# Reading a minibinder interface on UbiX

An arginine stands out at this site on the flavin prenyltransferase UbiX, offering a positive charge beside a stretch of nonpolar side chains. A 64-residue minibinder lies across this surface using its second and third helices. All structures and binding effects described here are computed, not measured.

Target sequence: MKLVIGITGSTGVIYGIRLLEVLKEKGIETNLVMSEWAKKCIPMETKHDVAYVESLATEVTDENNMAANVSSGSHKTDGMIVIPCTMKTLSSIANGYDETLVARAAGVTIKEVRKLILVARETPLSAIHLENMLKLARLDVVIMPPVTEFYTNPTSIDAMVDHIVGKCLDQFDIEHDLFTRWGSK

Starting binder: SDIEREVEALLDQGYSVSEVAEFMIAQAFDSFSPSDYLEELEEIFEALLEILRERRRDRRRDHR

The two are predicted to dock like this:
């Protein structure tokens, strides 16, 4: 299994880092694309540096390399996860505006009918945001906001992160034990 | 629909559109298979969008 992992710059780069850690532990091949703002966020918001995060991936592709293999449908992957996904990136994908490598790679994933997950949040949601999200959902794009505390009753930020990562793995039918699956409670 | 009715009930309790979206999407992810909740996502977004359109129409009717 081979996945493209996009990390765009906003609060929540820790979600992307944790996903890469879990995928590496499971021996899943990854091609990482980070925005320049995401690279700045990593040392400012986490205990990690960019070199650590890059070491988690099988391959790292520079966001500025628009000729990279991830921009071509002939480069076979099993899908893509953008985590976190900014509203700018989500809007670019929904409208076919391939200005960034992350948006271009996501567009290729849609064209090739491969699974695409966008871990995206916006508060407040406007009708414009919902129209973009609905357009993508109609193309079988999974849009996943961060899990709310009141539903999962998480005891820490780490539990919230593991819940989101585990849901991404569920979409690809990857076994994990990152959270408890209780039926009636 | 059942989803539209649930969305309206949560909004009537004072939750925001964003809170309703996050809650219902999280519940769908825990309740459905991967393929089933793609359909659930579409229905949730449709319901929320229609409710926002309805509130815009009602706001115009309330102005005189």
């Amino acid at each position: 299994m081979k996945l493209v992992i996009g990390i765009t710059g906003s609060t929540g780069v820790i979600y992307g880092i944790r996903l890469l850690e879990v995928l590496k532990e499971k021996g899943i091949e990854t091609n990482l694309v980070m925005s320049e703002w995401a690279k700045k966020c990593i040392p400012m918001e986490t205990k990690h540096d960019v070199a650590y995060v890059e070491s988690l991936a099988t391959e790292v592709t520079d966001e500025n390399n628009m000729a990279a293999n991830v921009s071509s449908g002939s480069h076979k992957t099993d899908g893509m996860i953008v985590i976190p996904c900014t509203m700018k990136t989500l809007s670019s994908i929904a409208n076919g505006y391939d200005e960034t490598l992350v948006a271009r790679a996501a567009g290729v994933t849609i064209k090739e009918v491969r699974k695409l997950i966008l871990v995206a949040r916006e508060t407040p949601l406007s009708a414009i945001h919902l129209e973009n999200m609905l357009k993508l959902a109609r193309l079988d794009v999974v849009i996943m906001p961060p899990v709310t505390e009141f539903y999962t009753n998480p005891t820490s930020i780490d539990a919230m992160v593991d819940h989101i990562v585990g849901k991404c793995l569920d979409q690809f039918d990857i076994e994990h034990d990152l959270f408890t699956r209780w039926g009636s409670k | 629909s059942d989803i539209e009715r649930e969305v309206e009930a949560l909004l009537d309790q004072g939750y925001s559109v964003s809170e309703v979206a996050e809650f219902m999407i999280a519940q769908a992810f825990d309740s459905f298979s991967p393929s089933d909740y793609l359909e659930e996502l579409e229905e949730i977004f449709e319901a929320l969008l229609e409710i926002l359109r309805e509130r815009r129409r009602d706001r115009r009717r309330d102005h005189r």

That arginine is the target's R138. Each candidate below makes substitutions in the current lead, the best binder so far, beginning with the starting design.

## F23I + F45L

The predicted effect of F23I + F45L is positive. Binder F45 touches target L130, M133, L134, A137 and I143, whereas the smaller leucine keeps only M133 and L134. Binder position 23 leaves target Y151 and just grazes F150. These reduced contacts do not explain the gain. Both substitutions are carried forward.

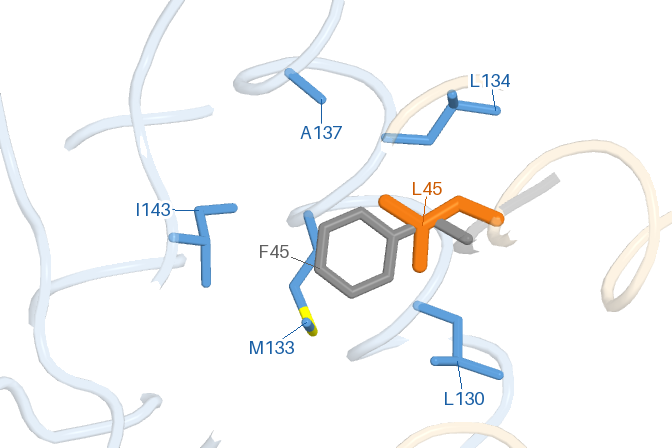
F45L beside target M133 and L134, with the old side chain gray, the new one orange and target residues blue. Each close-up shows one of several predicted models, with close polar atoms joined by dashes; some don't hold up in repeat predictions, and the text doesn't count them.

## E42Q + E46Y + L49F

E42Q + E46Y + L49F comes out far behind in the prediction. Both binder glutamates lose their salt bridges to target R138, although Q42 gains a hydrogen bond to the target's A137 backbone. Binder position 49 trades target L130, E131 and L134 for A127. Lost charge pairing and lost packing may both contribute.

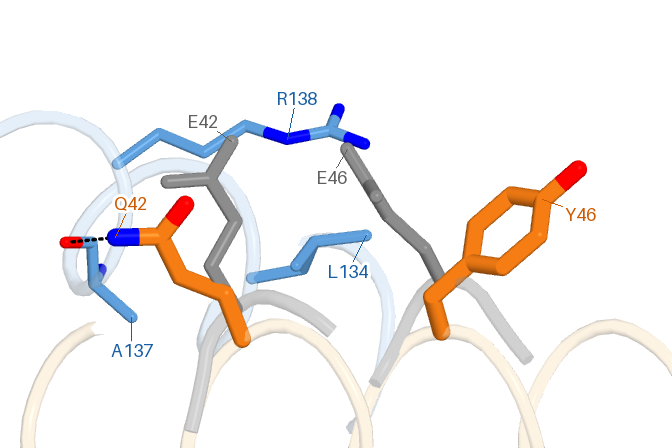
E42Q and E46Y with target L134, A137 and R138.

## I23E + A26E + F29I

With I23E + A26E + F29I, the candidate is predicted to bind more weakly. Binder I29 gains a backbone hydrogen bond to target K167, but positions 26 and 29 both leave target P145, and binder E23 finds no steady partner. Binder E26 puts a charge against nonpolar target V147, plausibly a poor match.

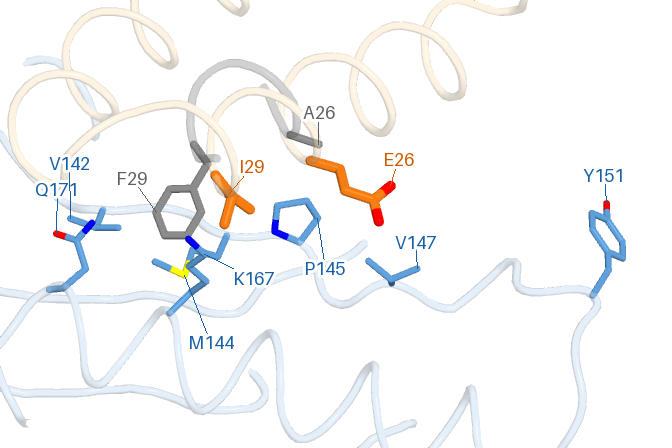
F29I and A26E near target M144, P145, V147 and K167.

## S18L + A26I + L49Y

The modelled interface deteriorates sharply with S18L + A26I + L49Y. Before the change, these binder positions meet target L125, P145 and L130, respectively, among other residues. All three side chains grow, so crowding is possible, but the binder cannot be placed reliably enough to tell.

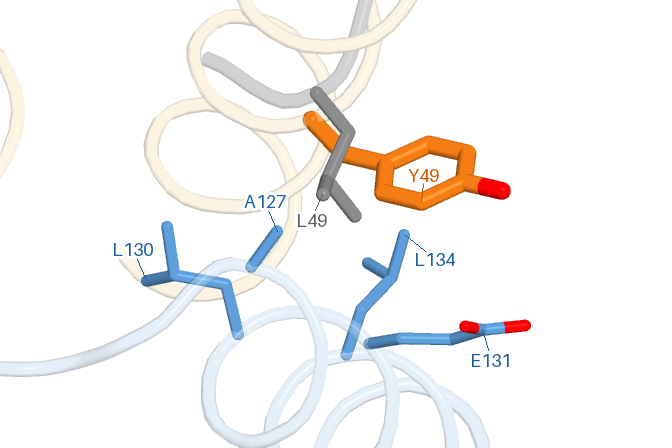
L49Y with target A127, L130, E131 and L134.

## S18F + E22V

S18F + E22V leaves the prediction about level. Binder F18 gives up serine's hydrogen bond to the target's L125 backbone while adding packing against S126 and L130. Binder V22 loses contact with target V147. Gains and losses may cancel, and the current lead stays.

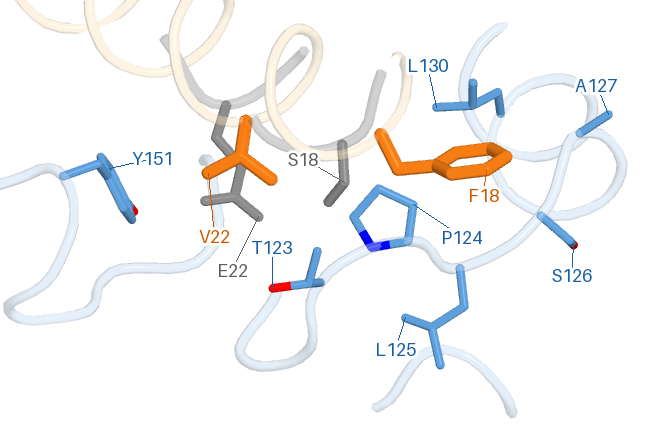
E22V and S18F beside target T123, P124, L125 and S126.

## A21W + S31L

A21W + S31L comes out ahead in the prediction. Binder A21 scarcely reaches the target, but tryptophan spreads across target L125, M133, I143 and P145. Binder L31 only brushes target W182, where serine had no steady contact. Covering a nonpolar patch with the large ring is the likelier explanation, though neither substitution is tested alone. Both join the current lead.

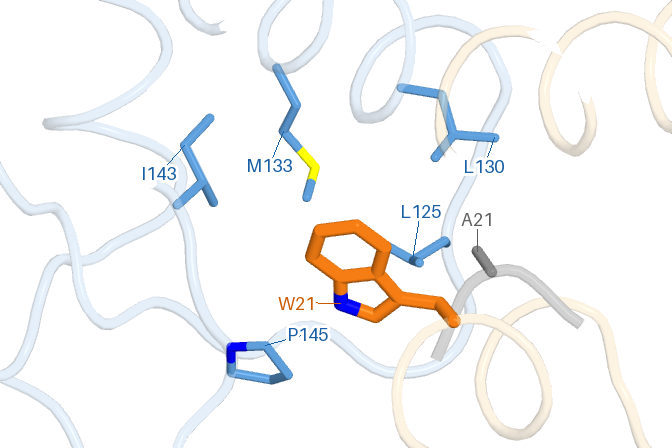
A21W among target L125, L130, M133, I143 and P145.

## E22D + L38Q

Predicted binding is essentially unchanged by E22D + L38Q. The shorter binder D22 keeps the salt bridge to target R121 but loses P145 and V147. Binder Q38 exchanges packing on target V142 for hydrogen bonds to the backbone of A137 and V141. The candidate is not adopted.

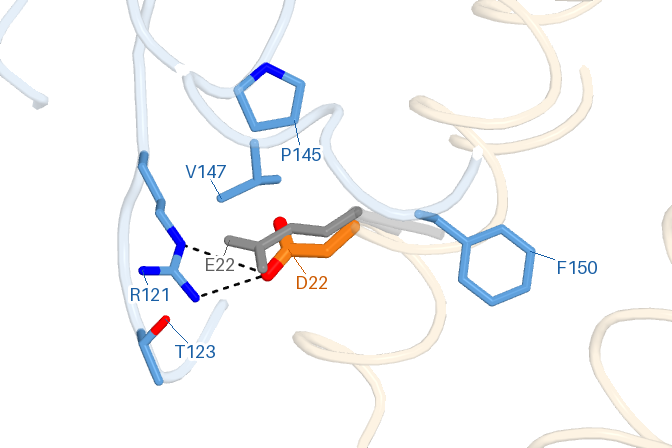
E22D near target R121, P145 and V147.

## S18H + I23V

For S18H + I23V, the predicted effect is negative. The hydrogen bond from binder position 18 moves from the backbone of target L125 to that of E122, and binder V23 loses isoleucine's contact with target F150. Either change could account for the decline.

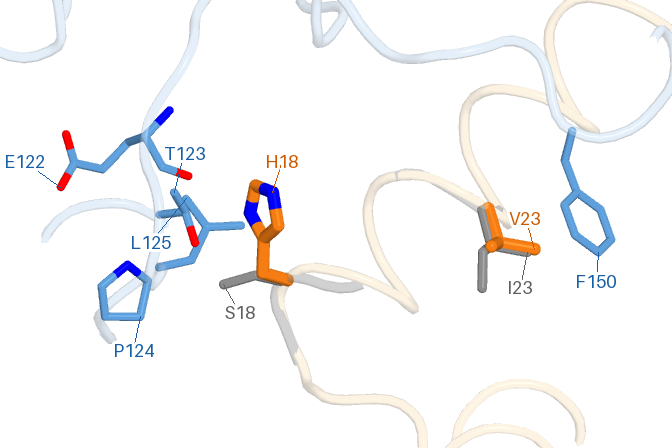
S18H and I23V with target E122, T123, L125 and F150.

## P34T + L41K

P34T + L41K is predicted to destabilize the complex greatly. Binder T34 and K41 gain hydrogen bonds to the target backbone at D170 and V141, but position 41 loses target I143. Placing a charge against nonpolar target A137 and V142 probably costs more than those bonds repay. Removing the proline may also alter the binder's helix.

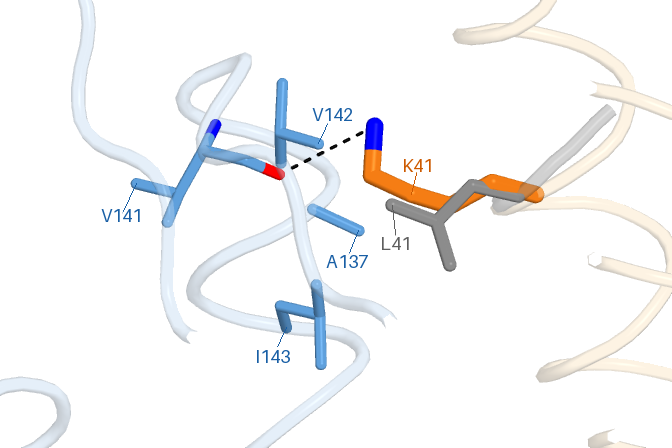
L41K beside target A137, V141, V142 and I143.

## I23V + L45H

I23V + L45H falls far behind in the prediction. In the current lead, I23 touches target F150 and L45 rests on target M133 and L134, whereas the candidate has no dependable bound arrangement. Polar histidine may suit that oily surface poorly, although I23V also appears in an earlier losing candidate.

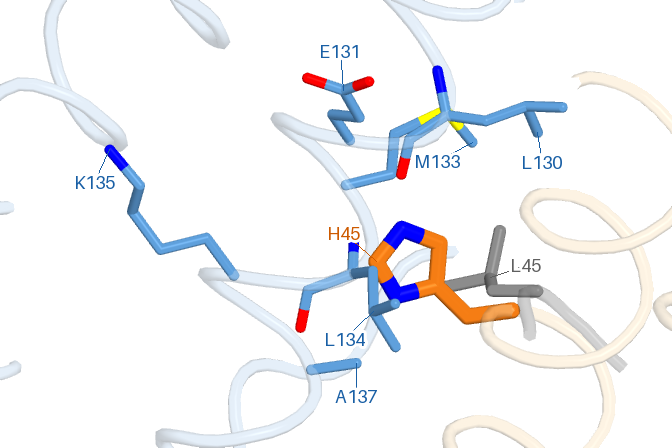
L45H, laid onto the earlier design's pose, near target L130, M133 and L134.

## A26L + D30F + L52H

The predicted effect of A26L + D30F + L52H is strongly negative. It removes binder D30, which hydrogen-bonds to target Y151, and binder L52, which lies against target S126, A127 and L130. The new placement is too uncertain to single out a cause.

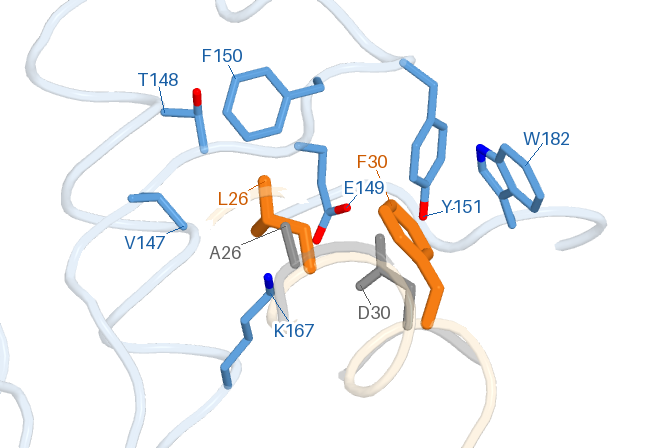
D30F and A26L, laid onto the earlier design's pose, near target V147, T148 and Y151.

## L38F + R53L

The modelled interface deteriorates with L38F + R53L. Binder F38 touches target D140 and V142 just as leucine does, while L53 cannot keep arginine's salt bridge to target E131. The missing charge pair is the more visible explanation.

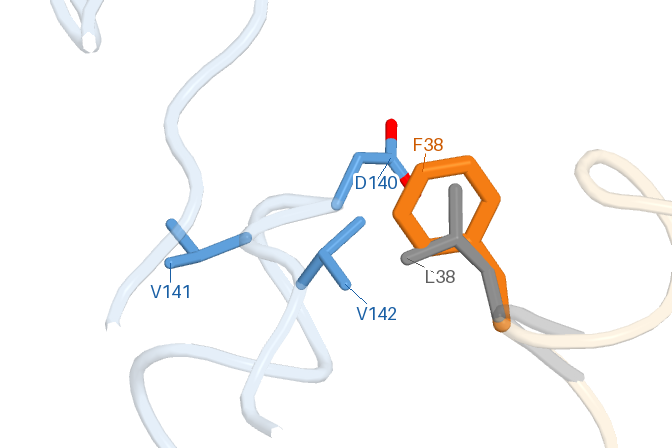
L38F with target D140, V141 and V142.

## E22D + L45I

A candidate carrying E22D + L45I is predicted to bind more weakly. Here binder D22 loses target R121, P145 and V147 and touches Y151 instead. Binder I45 keeps target M133 and L134 and adds L130. Since E22D is tolerated alongside L38Q, suspicion also falls on isoleucine, whose branching near the backbone suits helices less well than leucine's shape.

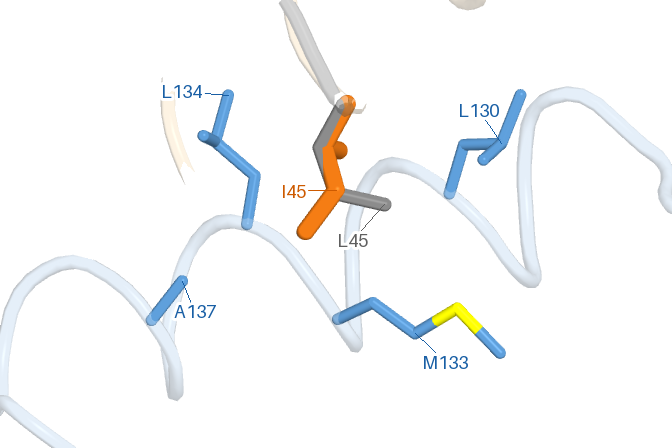
L45I among target L130, M133, L134 and A137.

## F29Y + E46Y + L49K

F29Y + E46Y + L49K is predicted to destabilize the complex severely. In the current lead, F29 meets target M144 and K167, E46 pairs with target R138, and L49 covers target A127, L130 and E131. No trustworthy new contacts emerge, though lysine on that largely nonpolar patch is a plausible liability.

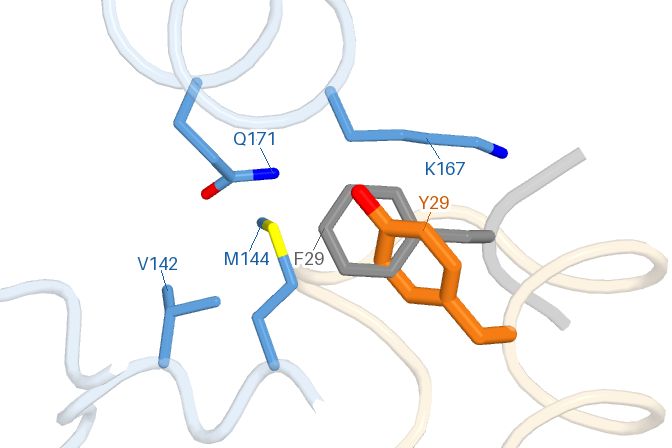
F29Y near target V142, M144, K167 and Q171.

## I25M + E46N

I25M + E46N comes out behind in the prediction. Binder M25 retains the contact with target P145, and binder N46 stays on target L134 but loses the salt bridge to R138. That loss may matter, but its effect cannot be separated from that of the more flexible methionine.

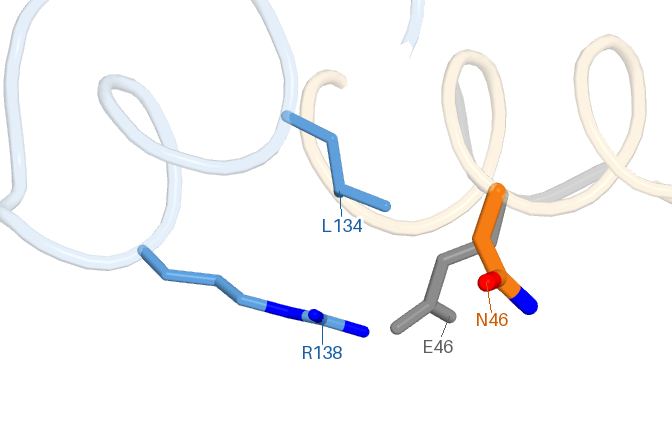
E46N with target L134 and R138.

## Q27E + F29L + L38Q

The modelled interface improves with Q27E + F29L + L38Q. Binder L29 keeps target M144 and K167, and its backbone gains a hydrogen bond to K167. Binder Q38 again bonds to the target backbone at A137 and V141, and binder E27 comes just within reach of target Y151. The added hydrogen bonds may help, although they appear in earlier candidates that do not improve. All three substitutions enter the current lead.

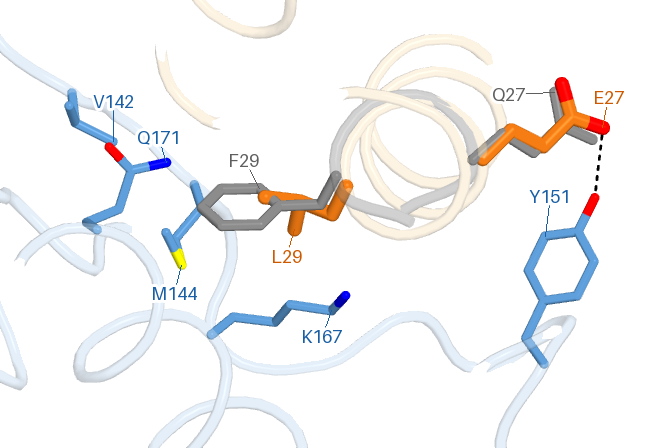
F29L and Q27E beside target M144, Y151 and K167.

## E27Q + Y37N

With E27Q + Y37N, the candidate is predicted to bind far more weakly. Binder Y37 lies on target V142 and hydrogen-bonds to the I143 backbone. The short asparagine does neither and only skims target Q171. Because binder Q27 restores an earlier residue and contacts target Y151, losing the tyrosine is the likelier cause.

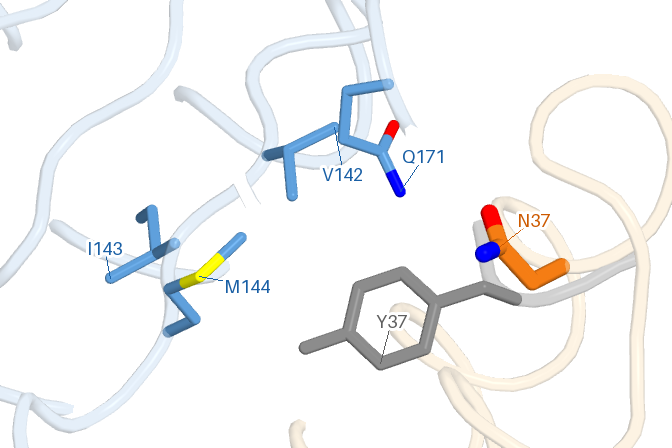
Y37N with target V142, I143, M144 and Q171.

## L29M + E46K

L29M + E46K makes little difference to the prediction. Binder M29 reproduces leucine's contacts. Binder K46 replaces a salt bridge with a like charge near target R138, but binder E42 now pairs with that arginine, which may compensate. The current lead is retained.

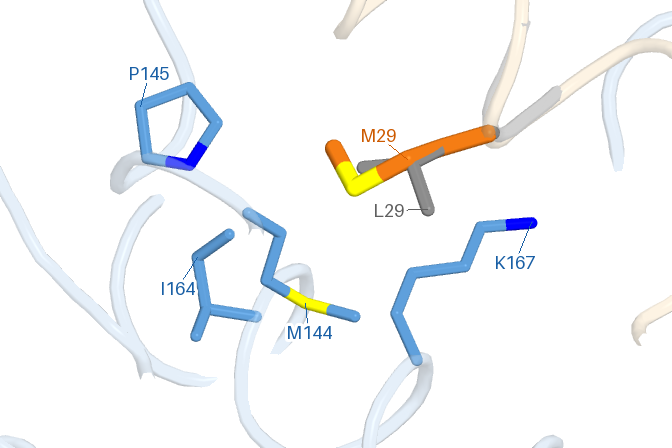
L29M near target M144, P145, I164 and K167.

## The resulting design and what the target favors

The best design combines F23I + F45L, A21W + S31L and Q27E + F29L + L38Q. It comes out far ahead of the start in the prediction, with a confidently modelled interface.

Final binder: SDIEREVEALLDQGYSVSEVWEIMIAEALDLFSPSDYQEELEEILEALLEILRERRRDRRRDHR

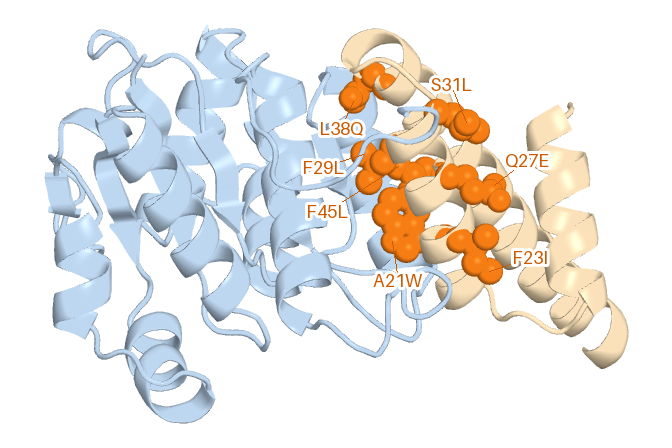
The final complex, with the target pale blue, the binder pale orange and side chains that differ from the start as orange spheres.

The predictions favor a nonpolar center, though every substitution is judged in combination with others. Binder W21 covers target L125, M133, I143 and P145, while binder leucines 41, 45, 49 and 52 follow the target helix from A137 back to A127. Leucine or methionine at binder position 29 suits target M144 and K167.

Around this center, they favor hydrogen bonds to the target backbone, made by binder S18, Y37 and Q38, with the tyrosine apparently the most valuable. Charges are best complemented: binder E22 with target R121, D30 with target K167, R53 with target E131, and an acid at binder position 42 or 46 with target R138.

The predictions disfavor candidates that put polar or charged residues in place of those helix leucines, an aromatic ring at binder position 49, or a short side chain at 37. Extra hydrogen bonds do not appear to make up for a disrupted nonpolar center.